Nanobody designs against a DUF1904 domain-containing protein

The target was a DUF1904 domain-containing protein from Spirochaetota.

Target sequence: MPHLRIRNIELERLTAASIRLVDRLQAAIGCQRDWLTIEHEPATAIRDGQRIAGNPFVTVLWFPRPPDIARRVAVILSEELRGSADFVTVVFTELSETLYFENGEPV

Starting nanobody, numbered sequentially along the chain: QVQLAESGGGLVQPGGSLRLSCSASGGFDKISSIGWYRQAPGKQRELVASIFIDDDDDTNYADSVKGRFTISRDNVEKRVYLEMNNLKPEDTAVYYCNAVTYKGDYWGQGTQVTVSS

The two are predicted to dock like this:
Amino acid sequence: MPHLRIRNIELERLTAASIRLVDRLQAAIGCQRDWLTIEHEPATAIRDGQRIAGNPFVTVLWFPRPPDIARRVAVILSEELRGSADFVTVVFTELSETLYFENGEPV
Amino acid sequence: QVQLAESGGGLVQPGGSLRLSCSASGGFDKISSIGWYRQAPGKQRELVASIFIDDDDDTNYADSVKGRFTISRDNVEKRVYLEMNNLKPEDTAVYYCNAVTYKGDYWGQGTQVTVSS
């Protein structure tokens, strides 16, 4: 289970990119394809009193995995999502195995 | 819990061959892929080869071992093998079995491979 929240990228562009993105992430992580989930988060970037175009920002929610895997994931996300943006930010949020539930059950 | 056990390491001369074996037990039904990592002294642990535990047997190899190493699995015995041919001194490392699950990764304790004359 990796879950991706992705902001500051056009929905249609993210949708099209997701096929190759998931292929590359699956190969790097070694997970099942359907364990990877992606949400597009609409967001408005604000700077000095004005709305601006933001750069892609990815939050990866997952259980602890090796640091070299995290680095590879961050590189893949940057390559696939950057487009014409100045940079891509990737942050990881590690989940606790004992505080994770699906349909009210520990899985 | 997933538990992994490696075997097959040892001392071999350059150009020689070894076959590593990894068996998995406990929680096995949740394993997506099994692979081999290695760590030489003073270096970071690196992926060597991996294989998905599904019908397609998709594999992945580090560039440094392509053509010399082969990963395979036994569907009945829940074992994964690494055939290492044409071994070189730079292949010397502790080799770790790895299992990828929904809730993270599991590791064996490692087996030493030494390639020396």

All structures were predicted, and every binding outcome was computed from their interfaces rather than measured.

The first design, Lys30Met + Gly104Tyr, had far weaker predicted binding than the starting nanobody, which remained the incumbent. Binder Lys30 in CDR1 had only grazed target Trp35, and Gly104 in CDR3 had brushed target Phe63, Pro64 and Arg65. The variant could not be placed reliably. A tyrosine ring may not fit where glycine lay so close to that loop.

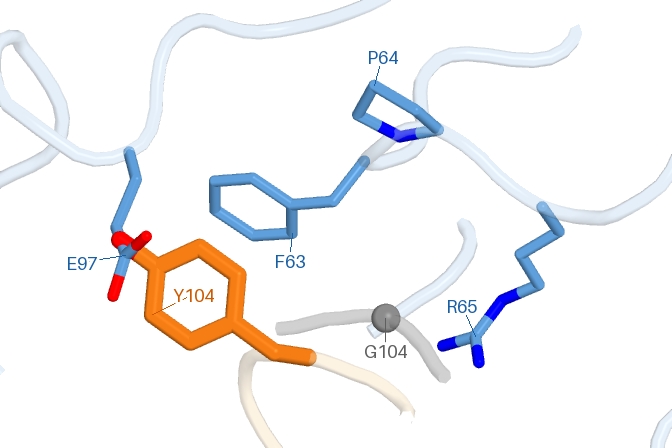
Gly104Tyr laid onto the earlier pose, with the old residue gray, the new one orange, and target Phe63, Pro64, Arg65 and Glu97 blue. In every panel, a dashed line is a polar contact in that particular model; some don't hold up in repeat predictions, and the text doesn't count them.

With Val100Ser + Gly104Lys, the modelled interface deteriorated sharply. Binder Val100 had rested against target Gly30, and no dependable pose emerged after the change. Serine offers less nonpolar surface, while lysine again added bulk at position 104, so either could have been responsible.

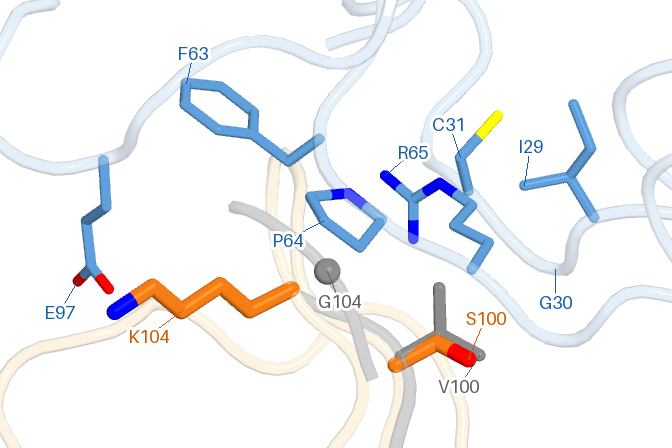
Val100Ser + Gly104Lys on the earlier pose, near target Gly30, Phe63 and Arg65.

Phe52Glu + Tyr102Ser was predicted to diminish binding greatly. Binder Phe52 in CDR2 had covered target Gln26 and Gly30. Binder Tyr102 had nestled among target Met1, Trp35 and Tyr100, hydrogen bonding to Tyr100 and Glu102 and, backbone to backbone, to Met1. Removing both rings probably cost much of this packing, though the new arrangement was uncertain.

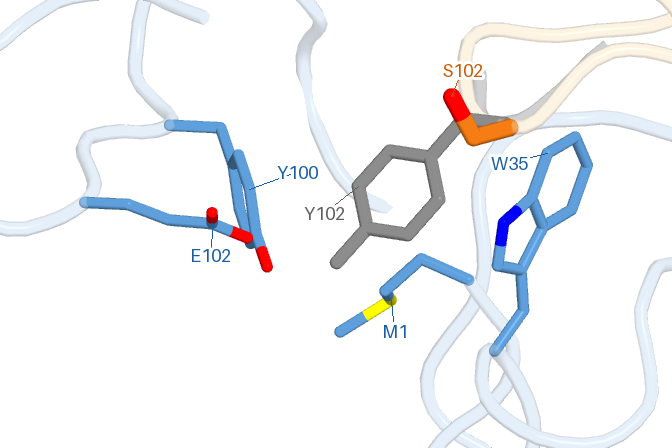
Tyr102Ser on the earlier pose, with target Met1, Trp35, Tyr100 and Glu102.

Predicted binding was much weaker for Ser32Arg + Asp105Trp. Binder Ser32 had hydrogen bonded to target Gly30 and Gln32, while binder Asp105 had formed a salt bridge with target Arg65 and touched Pro66. No trustworthy complex resulted. Arginine may have crowded the serine's site, and tryptophan could not supply the aspartate's charge.

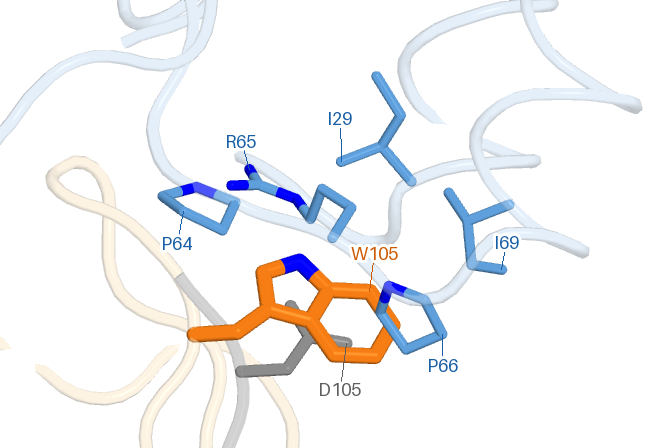
Asp105Trp beside target Pro64, Arg65, Pro66 and Ile69.

Asp56Glu + Tyr102Phe made the modelled interface deteriorate. Binder Asp56 in CDR2 had no stable target contact. Phenylalanine kept the ring at 102 but lacked the hydroxyl for bonding to target Tyr100 and Glu102. That may have mattered in this background, but the pose was too uncertain to tell.

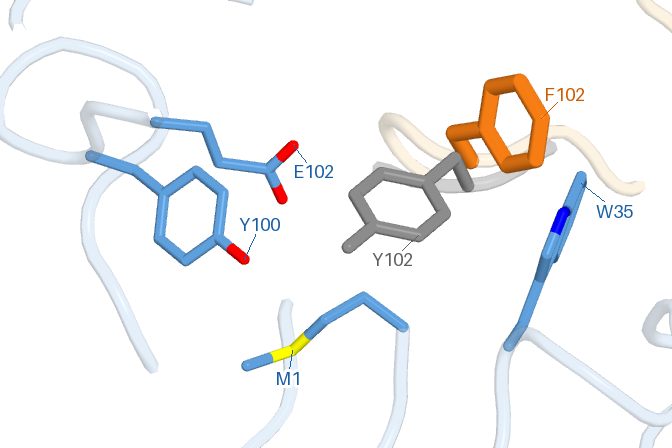
Tyr102Phe overlaid on the earlier pose among target Met1, Trp35, Tyr100 and Glu102.

For Tyr102Thr + Tyr106Phe, predicted binding was far weaker. Binder Tyr106 had scarcely reached target Glu97, so losing the ring at 102 seemed the likelier cause. Threonine is probably too short to span target Met1, Trp35 and Tyr100, although no reliable pose confirmed this.

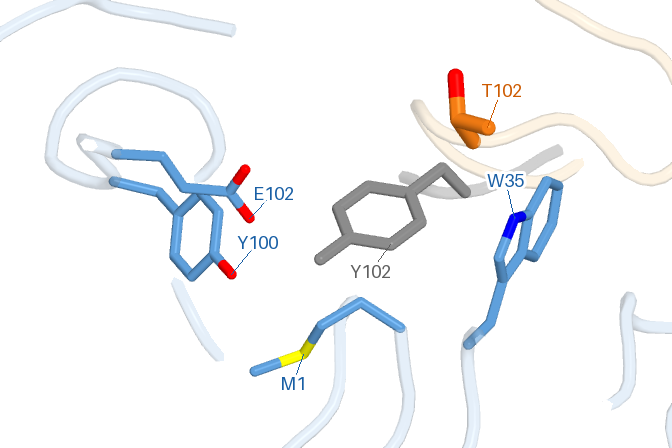
Tyr102Thr on the earlier pose, facing target Met1, Trp35 and Tyr100.

The modelled interface deteriorated severely with Lys30Ala + Phe52Leu + Asp105Ser, and the binder's placement became doubtful. Serine removed the charge that had paired with target Arg65, and leucine replaced the flat ring over target Gly30. Both plausibly outweighed the marginal contact of binder Lys30.

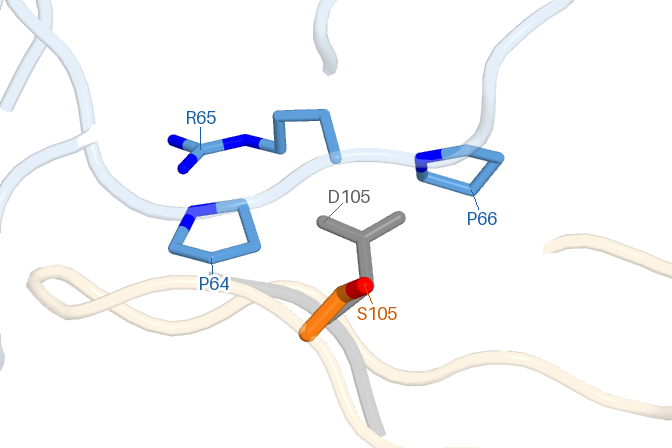
Asp105Ser next to target Pro64, Arg65 and Pro66.

Phe52Ala + Tyr102Arg + Asp105Glu was predicted to diminish binding markedly, and gave no convincing pose. Two packing rings were gone, and a positive charge replaced the one beside target Trp35. Glutamate preserved the acid for target Arg65, but its extra length may have fitted poorly.

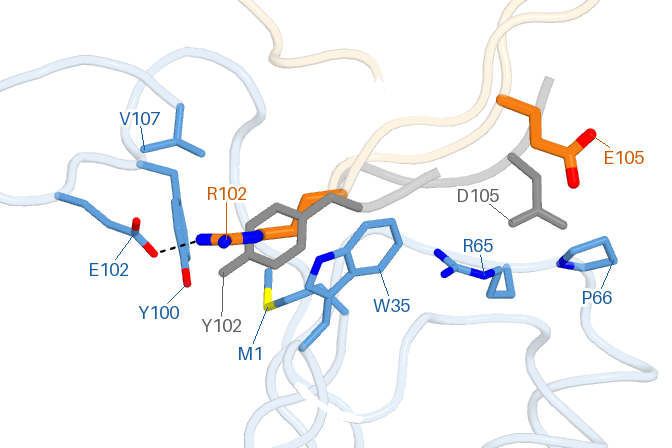
Tyr102Arg + Asp105Glu with target Trp35, Arg65, Pro66 and Glu102.

The design Phe52Tyr + Tyr102Gly + Lys103Glu had much weaker predicted binding. Binder Lys103 had lain along target Phe63, Glu97 and Val107, hydrogen bonding to the Val107 backbone. Glutamate there might repel target Glu97, while glycine removed the whole side chain at 102. The new contacts could not be established.

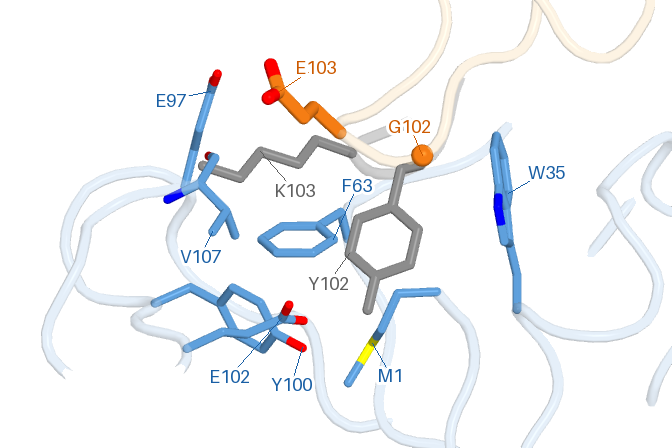
Tyr102Gly + Lys103Glu on the earlier pose, with target Trp35, Phe63, Glu97 and Tyr100.

Phe52Trp + Val100Ile caused the modelled interface to deteriorate greatly. Both original residues had pressed against target Gly30, and both replacements were larger while still hydrophobic. This suggested little spare room there, though the variant lacked a credible pose.

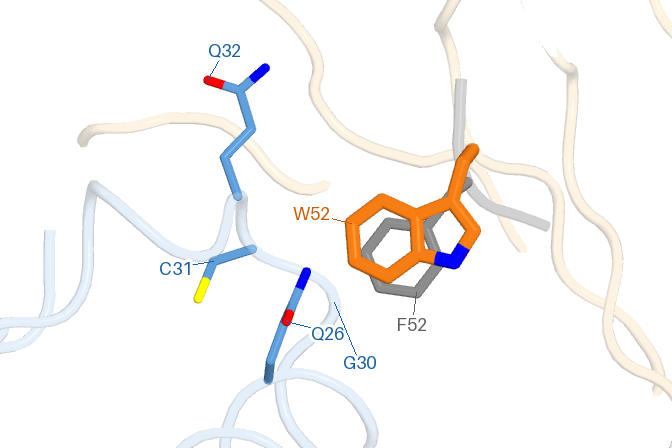
Phe52Trp near target Gln26, Gly30, Cys31 and Gln32.

Predicted binding was far weaker after Val100Glu + Tyr102His + Asp105Asn. The design put a charge where valine had met target Gly30, a smaller polar ring at 102, and a neutral amide in place of the partner of target Arg65. Any could have contributed, and the binding geometry was unresolved.

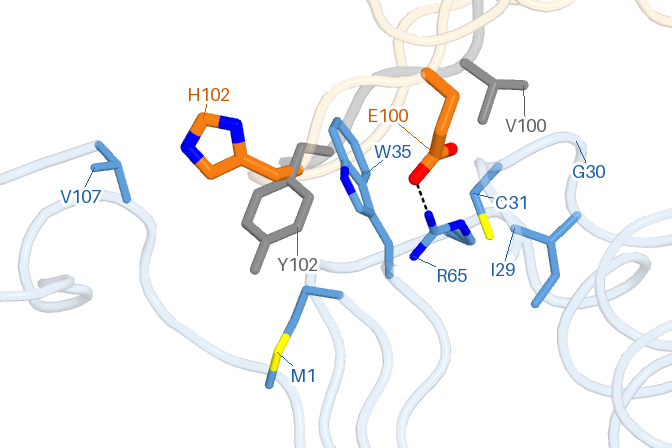
Val100Glu + Tyr102His with target Met1, Gly30, Cys31 and Trp35.

Phe52Leu + Tyr102Asn was predicted to diminish binding steeply, leaving the starting nanobody as the incumbent. No pose was well supported. Losing the aromatic surfaces against target Gly30 and Trp35 was again a reasonable explanation.

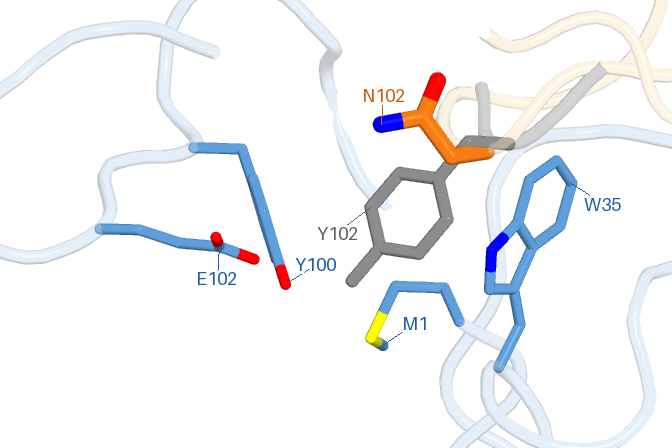
Tyr102Asn among target Met1, Trp35, Tyr100 and Glu102.

With Asp57Ser + Lys103Phe, the modelled interface improved, and this design became the incumbent. Binder position 57 made no lasting contact before or after. Phe103 gave up the lysine's hydrogen bond but kept its packing on target Phe63, Glu97 and Val107 and added Tyr100, suggesting that a hydrophobic group suited this partly aromatic patch. Binder Asp105 gained a backbone hydrogen bond with target Pro64, while binder Tyr102 lost its hydrogen bonds to target Met1 and Glu102.

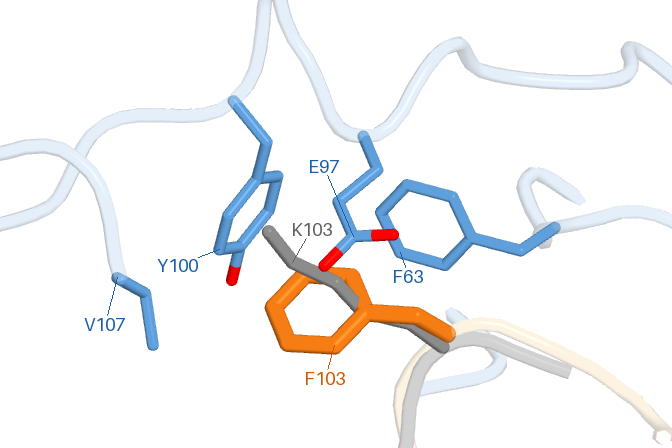
Lys103Phe against target Phe63, Glu97, Tyr100 and Val107.

Adding Asp56Glu + Asp58Asn + Tyr102Phe was predicted to boost binding, and all three were carried forward. Neither CDR2 position engaged the target steadily. Binder Phe102 retained the packing on target Met1, Trp35, Phe63 and Tyr100 without the hydrogen bond to Tyr100, and the bond from binder Asp105 to target Pro64 disappeared. These contacts did not explain the gain. Two of the replacements had fared worse in the starting nanobody; perhaps the hydroxyl mattered less once its bond to target Glu102 was gone, or Asp58Asn helped indirectly.

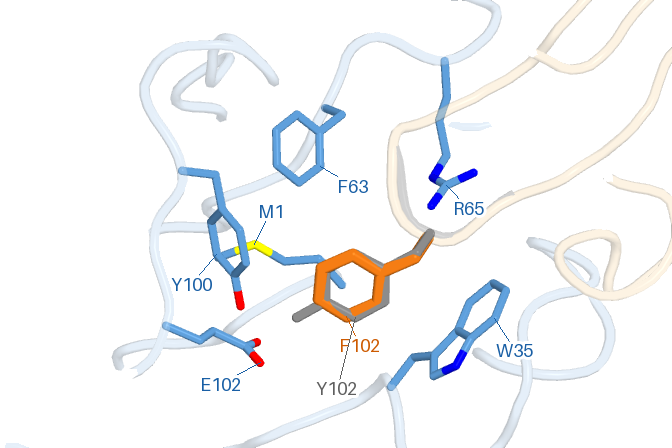
Tyr102Phe surrounded by target Met1, Trp35, Phe63 and Tyr100.

Ile34Met + Tyr106Asp left predicted binding essentially unchanged, so the incumbent stayed. Binder position 34 in CDR1 had no consistent contact with either side chain. Asp106 lost the tyrosine's faint touch on target Glu97, which had apparently contributed little.

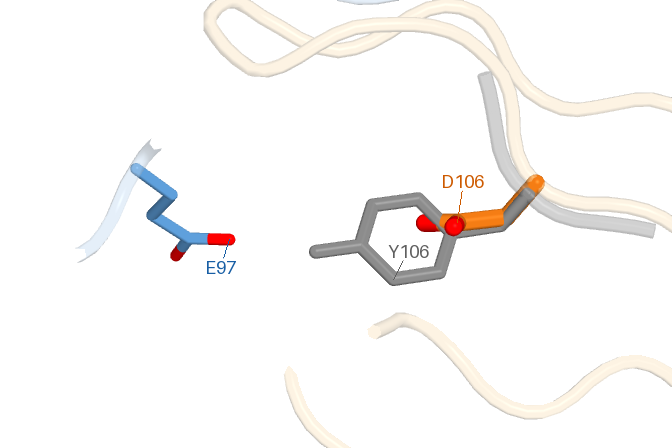
Tyr106Asp shown with target Glu97.

Predicted binding was stronger with Phe103Leu + Tyr106Lys, which became the incumbent. Binder Lys106 turned a glancing contact into a salt bridge with target Glu97. Leu103 still lay against target Phe63 and Glu97 but no longer reached Tyr100 or Val107. Elsewhere, binder framework residue Tyr37 met target Pro66, binder Val100 met target Cys31, and binder Asp105 regained its backbone bond with target Pro64. The charge pair was a plausible source of the gain, but neither replacement was tested alone.

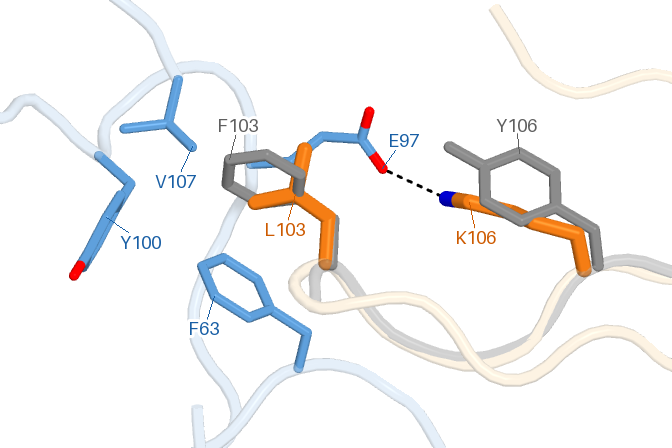
Phe103Leu + Tyr106Lys with target Phe63, Glu97, Tyr100 and Val107.

Phe102Lys + Leu103Lys was predicted to diminish binding and was not kept. Binder Lys102 formed a salt bridge with target Glu102 and still touched Trp35, but lost Met1 and Tyr100. Lys103 recovered its contacts with target Val107, while binder Asp105 lost its bond to target Pro64. The new polar interactions seemingly did not repay the lost aromatic packing.

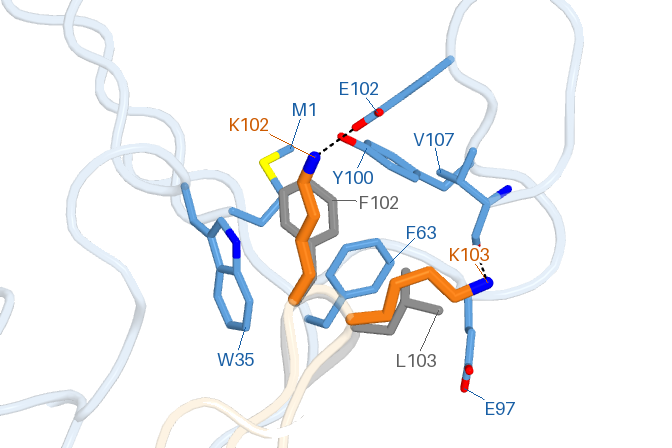
Phe102Lys + Leu103Lys near target Trp35, Phe63, Glu102 and Val107.

The modelled interface deteriorated with Thr101Ile + Phe102Leu, and the incumbent held. Binder Thr101 had made a backbone hydrogen bond to target Arg65, whereas Ile101 only skimmed Arg65 and Trp35. Leu102 kept target Trp35 but lost Met1 and Tyr100. Although binder Leu103 picked up target Tyr100 and Val107, binder Asp105 lost its bond to target Pro64 and its packing on Arg65 and Pro66, hinting that CDR3 had shifted.

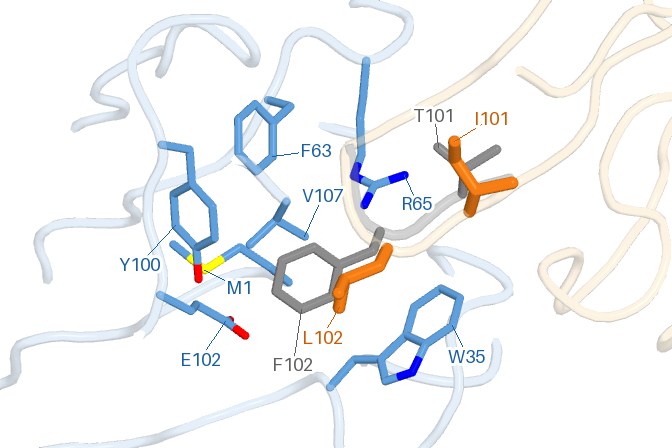
Thr101Ile + Phe102Leu with target Met1, Trp35, Arg65 and Tyr100.

Ser33Gly + Leu103Tyr gave much weaker predicted binding and was set aside. Binder Ser33 had touched target Gly30 and hydrogen bonded to its backbone, and glycine did neither. Binder Ser32 also lost its packing and side-chain bond with target Gln32, and binder Tyr37 left target Pro66. Because Tyr103 kept the leucine's contacts and added target Val107, a loosened CDR1 seemed the likelier cause.

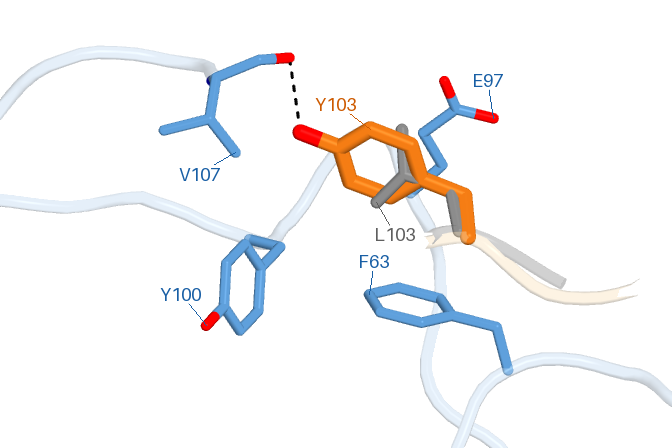
Leu103Tyr beside target Phe63, Glu97, Tyr100 and Val107.

The best design overall carried Asp56Glu + Asp57Ser + Asp58Asn + Tyr102Phe + Lys103Leu + Tyr106Lys. Its interface was modelled with confidence, and its predicted binding was far stronger than that of the starting nanobody.

Final sequence: QVQLAESGGGLVQPGGSLRLSCSASGGFDKISSIGWYRQAPGKQRELVASIFIDDESNTNYADSVKGRFTISRDNVEKRVYLEMNNLKPEDTAVYYCNAVTFLGDKWGQGTQVTVSS

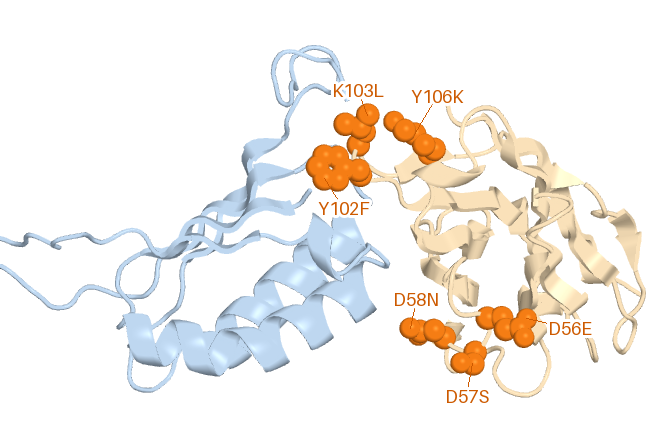
The whole final complex, with the target pale blue, the binder pale orange and the side chains that differ from the start as orange spheres.

Around target Gly30 to Gln32, the predictions favored small hydrogen-bonding serines at binder positions 32 and 33, flanked by Phe52 and Val100. Along target Pro64 to Pro66, they favored keeping binder Thr101 and the acidic Asp105 for Arg65, with framework Tyr37 and Trp107 against Pro66. The rest of CDR3 did best with an aromatic ring at 102 against target Met1, Trp35 and Tyr100, a hydrophobic residue at 103 against target Phe63, and a positive charge at 106 for target Glu97. Binder positions 56 to 58 had no evident direct role.

The predictions disfavored small, aliphatic or charged residues at binder position 102, bulk at 32 or 104, glycine at 33, and replacement of Phe52, Val100 or Asp105. Because every design combined replacements, these preferences remained inferences, and the two outcomes with Tyr102Phe suggested that they can depend on the surrounding sequence.